Mutating a nanobody against a bacterial Sel1 repeat family protein

The target, a Sel1 repeat family protein: MSSPEQSGPSTKQWLEALSLADNGDWTEAHELVQAGNDPAAFWIHANLHREEGDHGNAGYWYQRAGQDPREGDLREERDEIRKSLQD

The starting nanobody, numbered sequentially rather than by an antibody scheme: QVQLQESGGGLVQAGGSLRLSCAASGNISSTAIRGWYRQAPGKEREFVAAIRGGGSTKYADSVKGRFTISRDNAKNTVYLQMNSLKPEDTAVYYCASLSSSYWGQGTQVTVSS

All structures and outcomes here are computed predictions, not measurements.

1. Does K58→T + S101→K compromise predicted binding? Yes, it does. In the starting design, the binder's K58, in CDR2, rests against target G66 and Q67 and forms a salt bridge with target D68. Its S101, in CDR3, hydrogen-bonds to the backbone of target G8. Threonine cannot form that salt bridge, and lysine brings length and charge where a small hydroxyl sat. The variant has no reliable pose, and either mutation could be responsible.

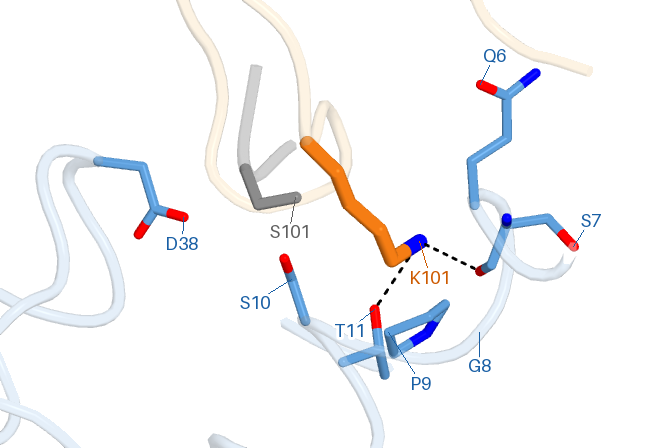
S101→K near target G8, P9 and S10, with the old side chain in gray, the new one in orange and target residues in blue. Here and below, any dashes link polar atoms that lie close in one sampled model; some don't hold up in repeat predictions, and the text doesn't count them.

2. Can the T31→Y + S100→P variant out-bind the starting design? No, it is predicted to fall far short. The binder's T31, in CDR1, only grazes target D87, and its S100, in CDR3, only grazes target D38. Such faint contacts do not explain why the variant finds no convincing pose. Tyrosine's bulk or proline's restricted backbone might disturb the loops.

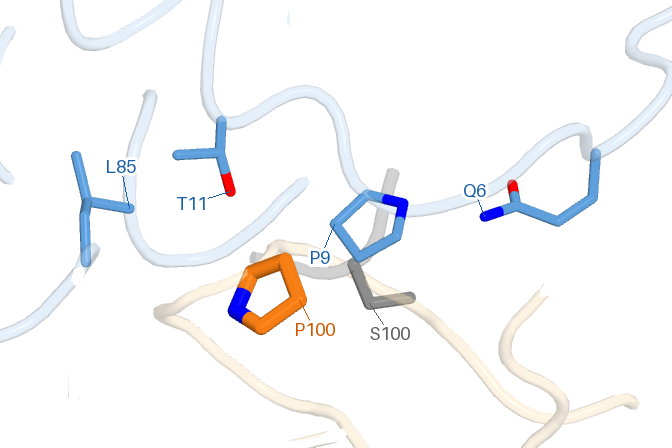
S100→P near target P9, T11 and L85, with the variant laid onto the earlier design's pose.

3. Is predicted binding lower or higher after L98→P + Y102→M? Lower. Within the binder's CDR3, Y102 has no steady partner, but L98 nestles among target P39, A40, W43 and S84, a largely nonpolar patch that suits leucine. Proline has less reach and no backbone NH, so it is the likelier cause, though the variant's pose is too uncertain to tell.

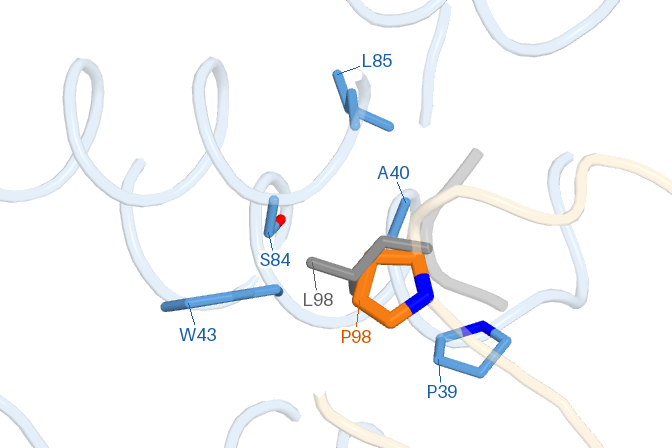
L98→P beside target P39, A40, W43 and S84.

4. How would S100→D + S101→A change the interaction with the target? It is expected to weaken it greatly, and no dependable pose emerges. Aspartate puts a negative charge on a binder position near target D38, which may repel it. Alanine removes the serine hydroxyl from the position that bonded to target G8, without offering more surface in return.

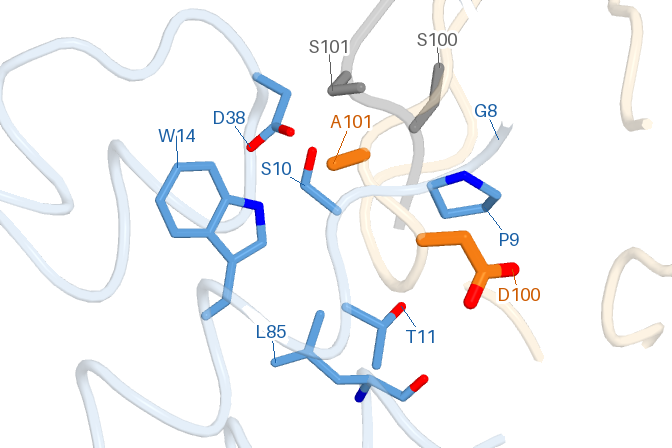
S100→D + S101→A near target G8, S10 and D38, with the variant laid onto the earlier design's pose.

5. Does R52→H + L98→E compromise predicted binding? Yes, severely. The binder's R52, in CDR2, hydrogen-bonds to target Q67 and pairs with target E80, although it also lies near the like charge of target R70. Histidine is shorter and mostly neutral, while glutamate would bring a charge into the nonpolar patch that binder L98 fills. Both may be costly, but the variant cannot be placed with confidence.

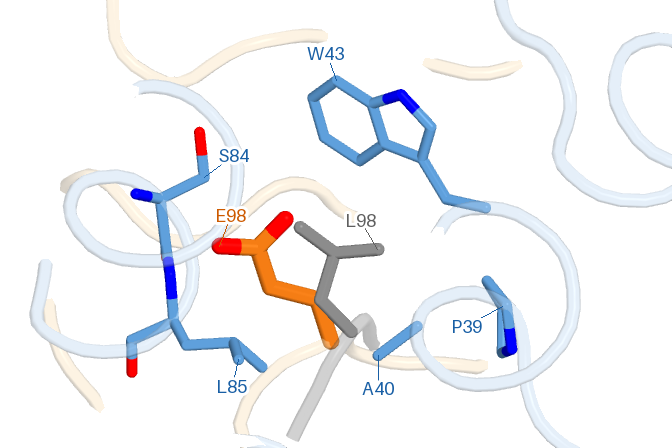
L98→E beside target P39, A40 and W43, with the variant laid onto the earlier design's pose.

6. Can the K58→N + S100→T variant out-bind the starting design? Yes, it is predicted to. The binder's N58 gives up lysine's packing and its salt bridge to target D68, and hydrogen-bonds to the backbone of target G66 instead. Binder T100 brushes target D38, just as serine did. The contacts do not reveal which mutation helps, but the salt bridge appears dispensable. Both are carried forward in the best design so far.

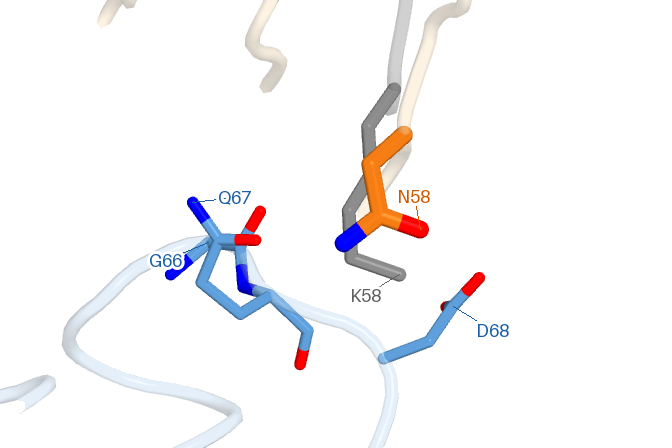
K58→N beside target G66, Q67 and D68.

7. Is predicted binding lower or higher after R52→D + N58→H? Much lower. Aspartate reverses the charge at a binder position that paired with target E80, and target D68 is also nearby, so repulsion is plausible. Histidine may not reproduce the bond from binder N58 to target G66. Without a trustworthy pose, these remain inferences.

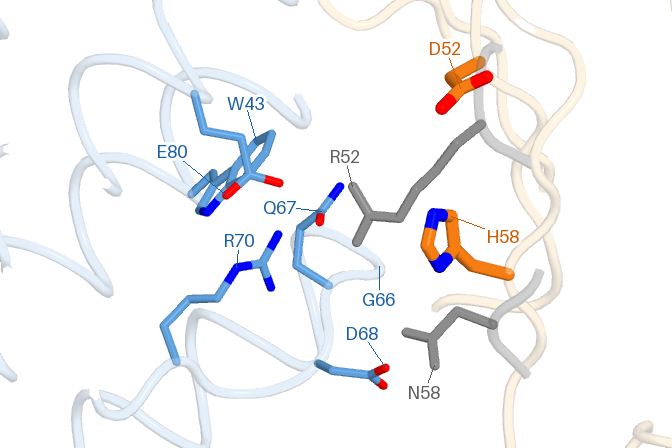
R52→D + N58→H near target G66, D68, R70 and E80.

8. How would N58→K + L98→Y change the interaction with the target? It is predicted to strengthen it. The binder's restored K58 trades the bond to target G66 for its original packing and salt bridge to target D68. Binder Y98 keeps leucine's packing partners, though not its backbone hydrogen bond with target A40, and extends to target Q67, hydrogen-bonding to it and to the backbone of target A65. A ring tipped with a hydroxyl seems to suit this nonpolar patch with a polar rim. Binder S99 and W103 also gain packing, on target L85 and P39 respectively. Neither mutation is tested alone, and both join the best design so far.

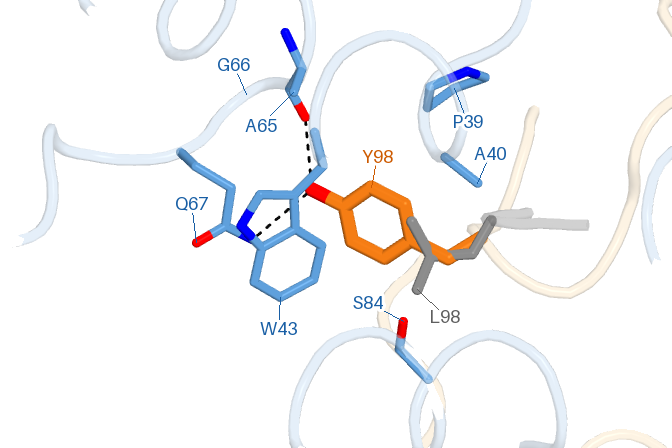
L98→Y among target P39, A40, W43, A65 and Q67.

9. Does Y98→L + S101→Y compromise predicted binding? Yes, badly. The binder's L98 still covers the nonpolar patch but loses tyrosine's links to target A65 and Q67. Binder S101 lay against target S10, whereas Y101, for all its size, only skims target D38. Contacts are lost at both positions, so this is no clean verdict on either mutation.

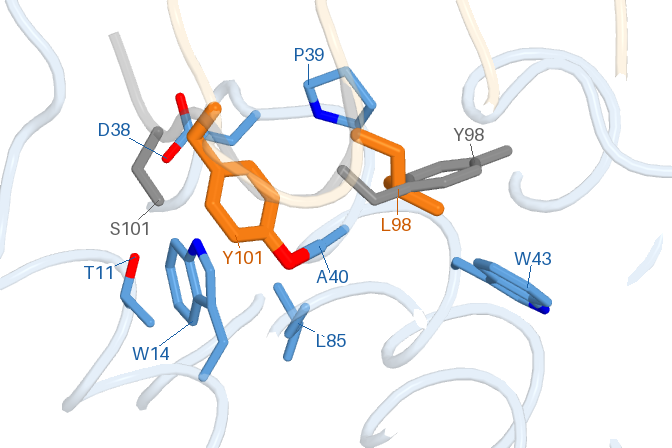
Y98→L + S101→Y near target D38, P39, A40 and W43.

10. Can the G54→D + S101→F variant out-bind the best design so far? Yes, in the prediction it can. Where binder S101 rested on target S10 alone, F101 settles among target P9, S10, T11, W14, D38 and L85, plausibly burying nonpolar surface that serine could not reach. Binder Y102 shifts from target E5 to P9, and binder R52 no longer sits close to target R70. Position 54, in the binder's CDR2, has no steady contact before or after, so phenylalanine is the likelier contributor, though it is not isolated. Both mutations are kept.

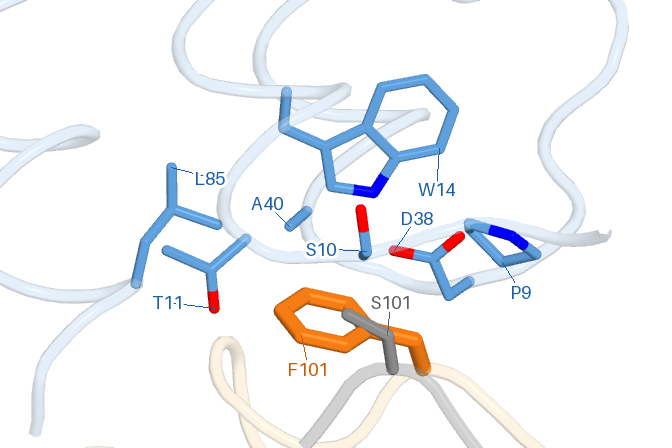
S101→F among target P9, S10, T11, W14, D38 and L85.

11. Is predicted binding lower or higher after S99→T + T100→A? Far lower, with no reliable pose. The binder's S99, in CDR3, hydrogen-bonds to the backbone of target D87, and its T100 makes only glancing contact with target D38. Threonine keeps a hydroxyl at 99, but its extra methyl might crowd that bond, while alanine at 100 might alter the loop's shape. The contacts hardly explain so large a drop.

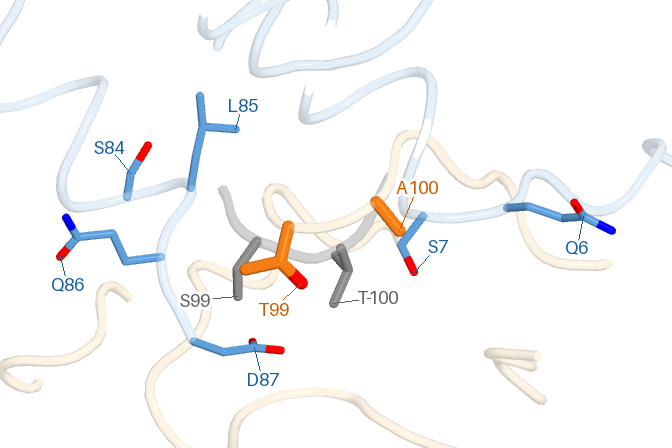
S99→T + T100→A near target S84, L85 and D87.

12. How would Y98→S + Y102→R change the interaction with the target? It is expected to weaken it sharply. Serine is too small to cover target P39, A40 and W43 and reach Q67 as binder Y98 does. Binder Y102 by now lies on target G8 and P9 and hydrogen-bonds to the P9 backbone, and flexible, charged arginine may replace its ring poorly. With both rings gone, the variant has no convincing pose.

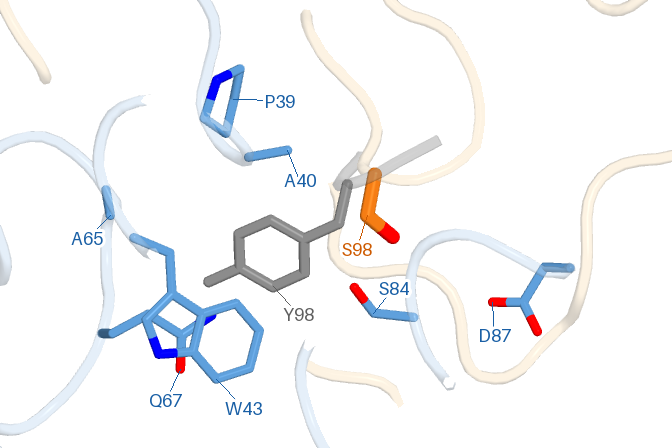
Y98→S beside target P39, A40, W43 and Q67.

13. Does S29→L + Y102→F compromise predicted binding? Yes, it does. In the binder's CDR1, L29 presses on target D87, which serine had only grazed, but an acidic residue is a poor partner for leucine. Binder F102 stays on target P9 yet loses the G8 contact and the hydrogen bond. This suggests that tyrosine's hydroxyl is useful, although leucine may share the blame.

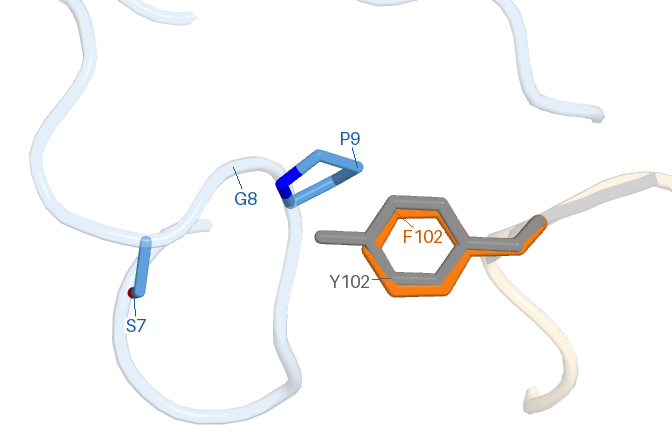
Y102→F beside target S7, G8 and P9.

14. Can the S29→D + R52→H variant out-bind the best design so far? No, it is predicted to fall far behind, and its pose is uncertain. Aspartate at binder position 29 may be repelled by target D87. Binder R52 now only brushes target G66 and D68, but its positive charge could still help near that acidic residue.

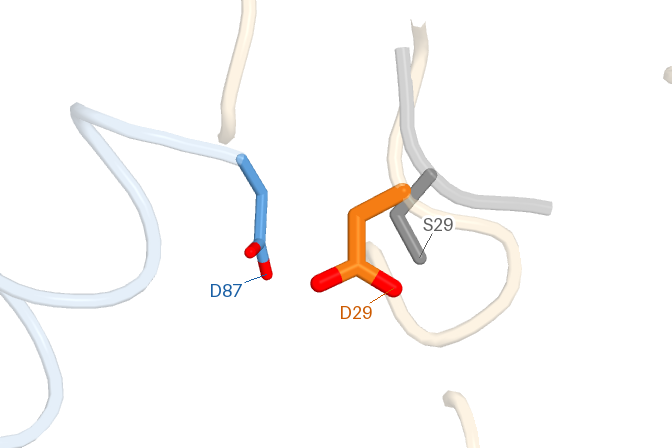
S29→D near target D87, with the variant laid onto the earlier design's pose.

15. Is predicted binding lower or higher after I28→W + S99→N? Considerably lower. The binder's I28, in CDR1, scarcely meets target D87, and tryptophan adds bulk that may distort the loop. Asparagine can hydrogen-bond, but it is longer than binder S99 and may miss the target D87 backbone. No dependable pose is available to check either idea.

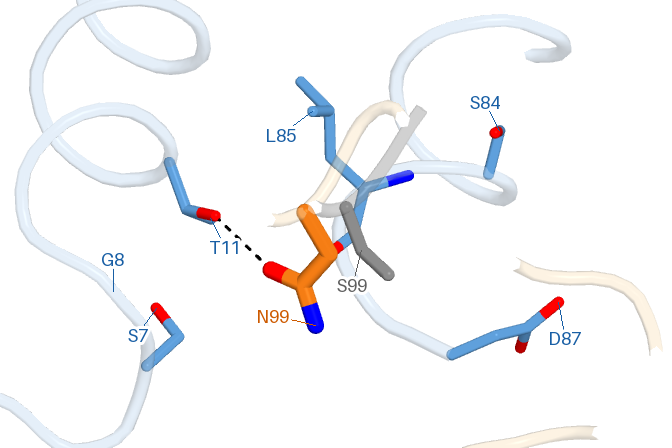
S99→N near target S84, L85 and D87.

16. How would A96→T + Y102→N change the interaction with the target? It is predicted to weaken it greatly. The binder's A96, in CDR3, sits against target P39, but the larger T96 hardly touches it. Binder N102 keeps none of tyrosine's contacts with target G8 and P9. The unmutated binder Y98 shifts too, gaining packing on target A65 while losing A40, S84 and its hydrogen bond to Q67. The disturbance seems to spread along CDR3.

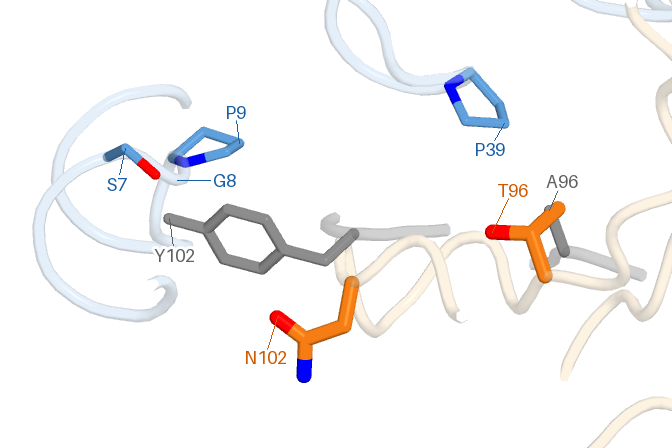
A96→T + Y102→N near target G8, P9 and P39.

The best design overall is variant 10, which carries G54→D + L98→Y + S100→T + S101→F, with lysine back at 58. It is predicted to bind far better than the start, through a confidently modelled interface.

Its sequence: QVQLQESGGGLVQAGGSLRLSCAASGNISSTAIRGWYRQAPGKEREFVAAIRGDGSTKYADSVKGRFTISRDNAKNTVYLQMNSLKPEDTAVYYCASYSTFYWGQGTQVTVSS

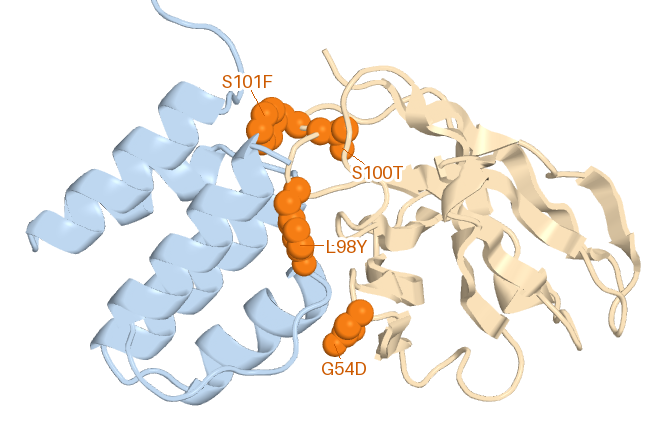
The whole final complex, with the target in pale blue, the binder in pale orange and side chains that differ from the start as orange spheres.

What does this target want from a binder? The predictions favor an aromatic CDR3. That means tyrosine at binder position 98 to cover target P39, A40 and W43 and bond to A65 and Q67, phenylalanine at 101 to sit by target W14 and L85, and tyrosine at 102 to lie on target G8 and P9. Small residues accompany these rings, with binder A96 against target P39 and binder S99 bonded to the target D87 backbone.

The binder's framework, retained throughout, supplies further rings: Y37 and W103 meet target P39, and F47 meets target Q63 and G66. Binder K58 hydrogen-bonds to target Q63 and pairs with D68, though asparagine also appears workable there.

The predictions disfavor variants with proline in CDR3, a small or charged residue at binder position 98, replacements for binder R52, S99 or Y102, or new acidic side chains near target D38, E80 or D87. Because every mutation was tried with a partner, these preferences are inferences from pairs.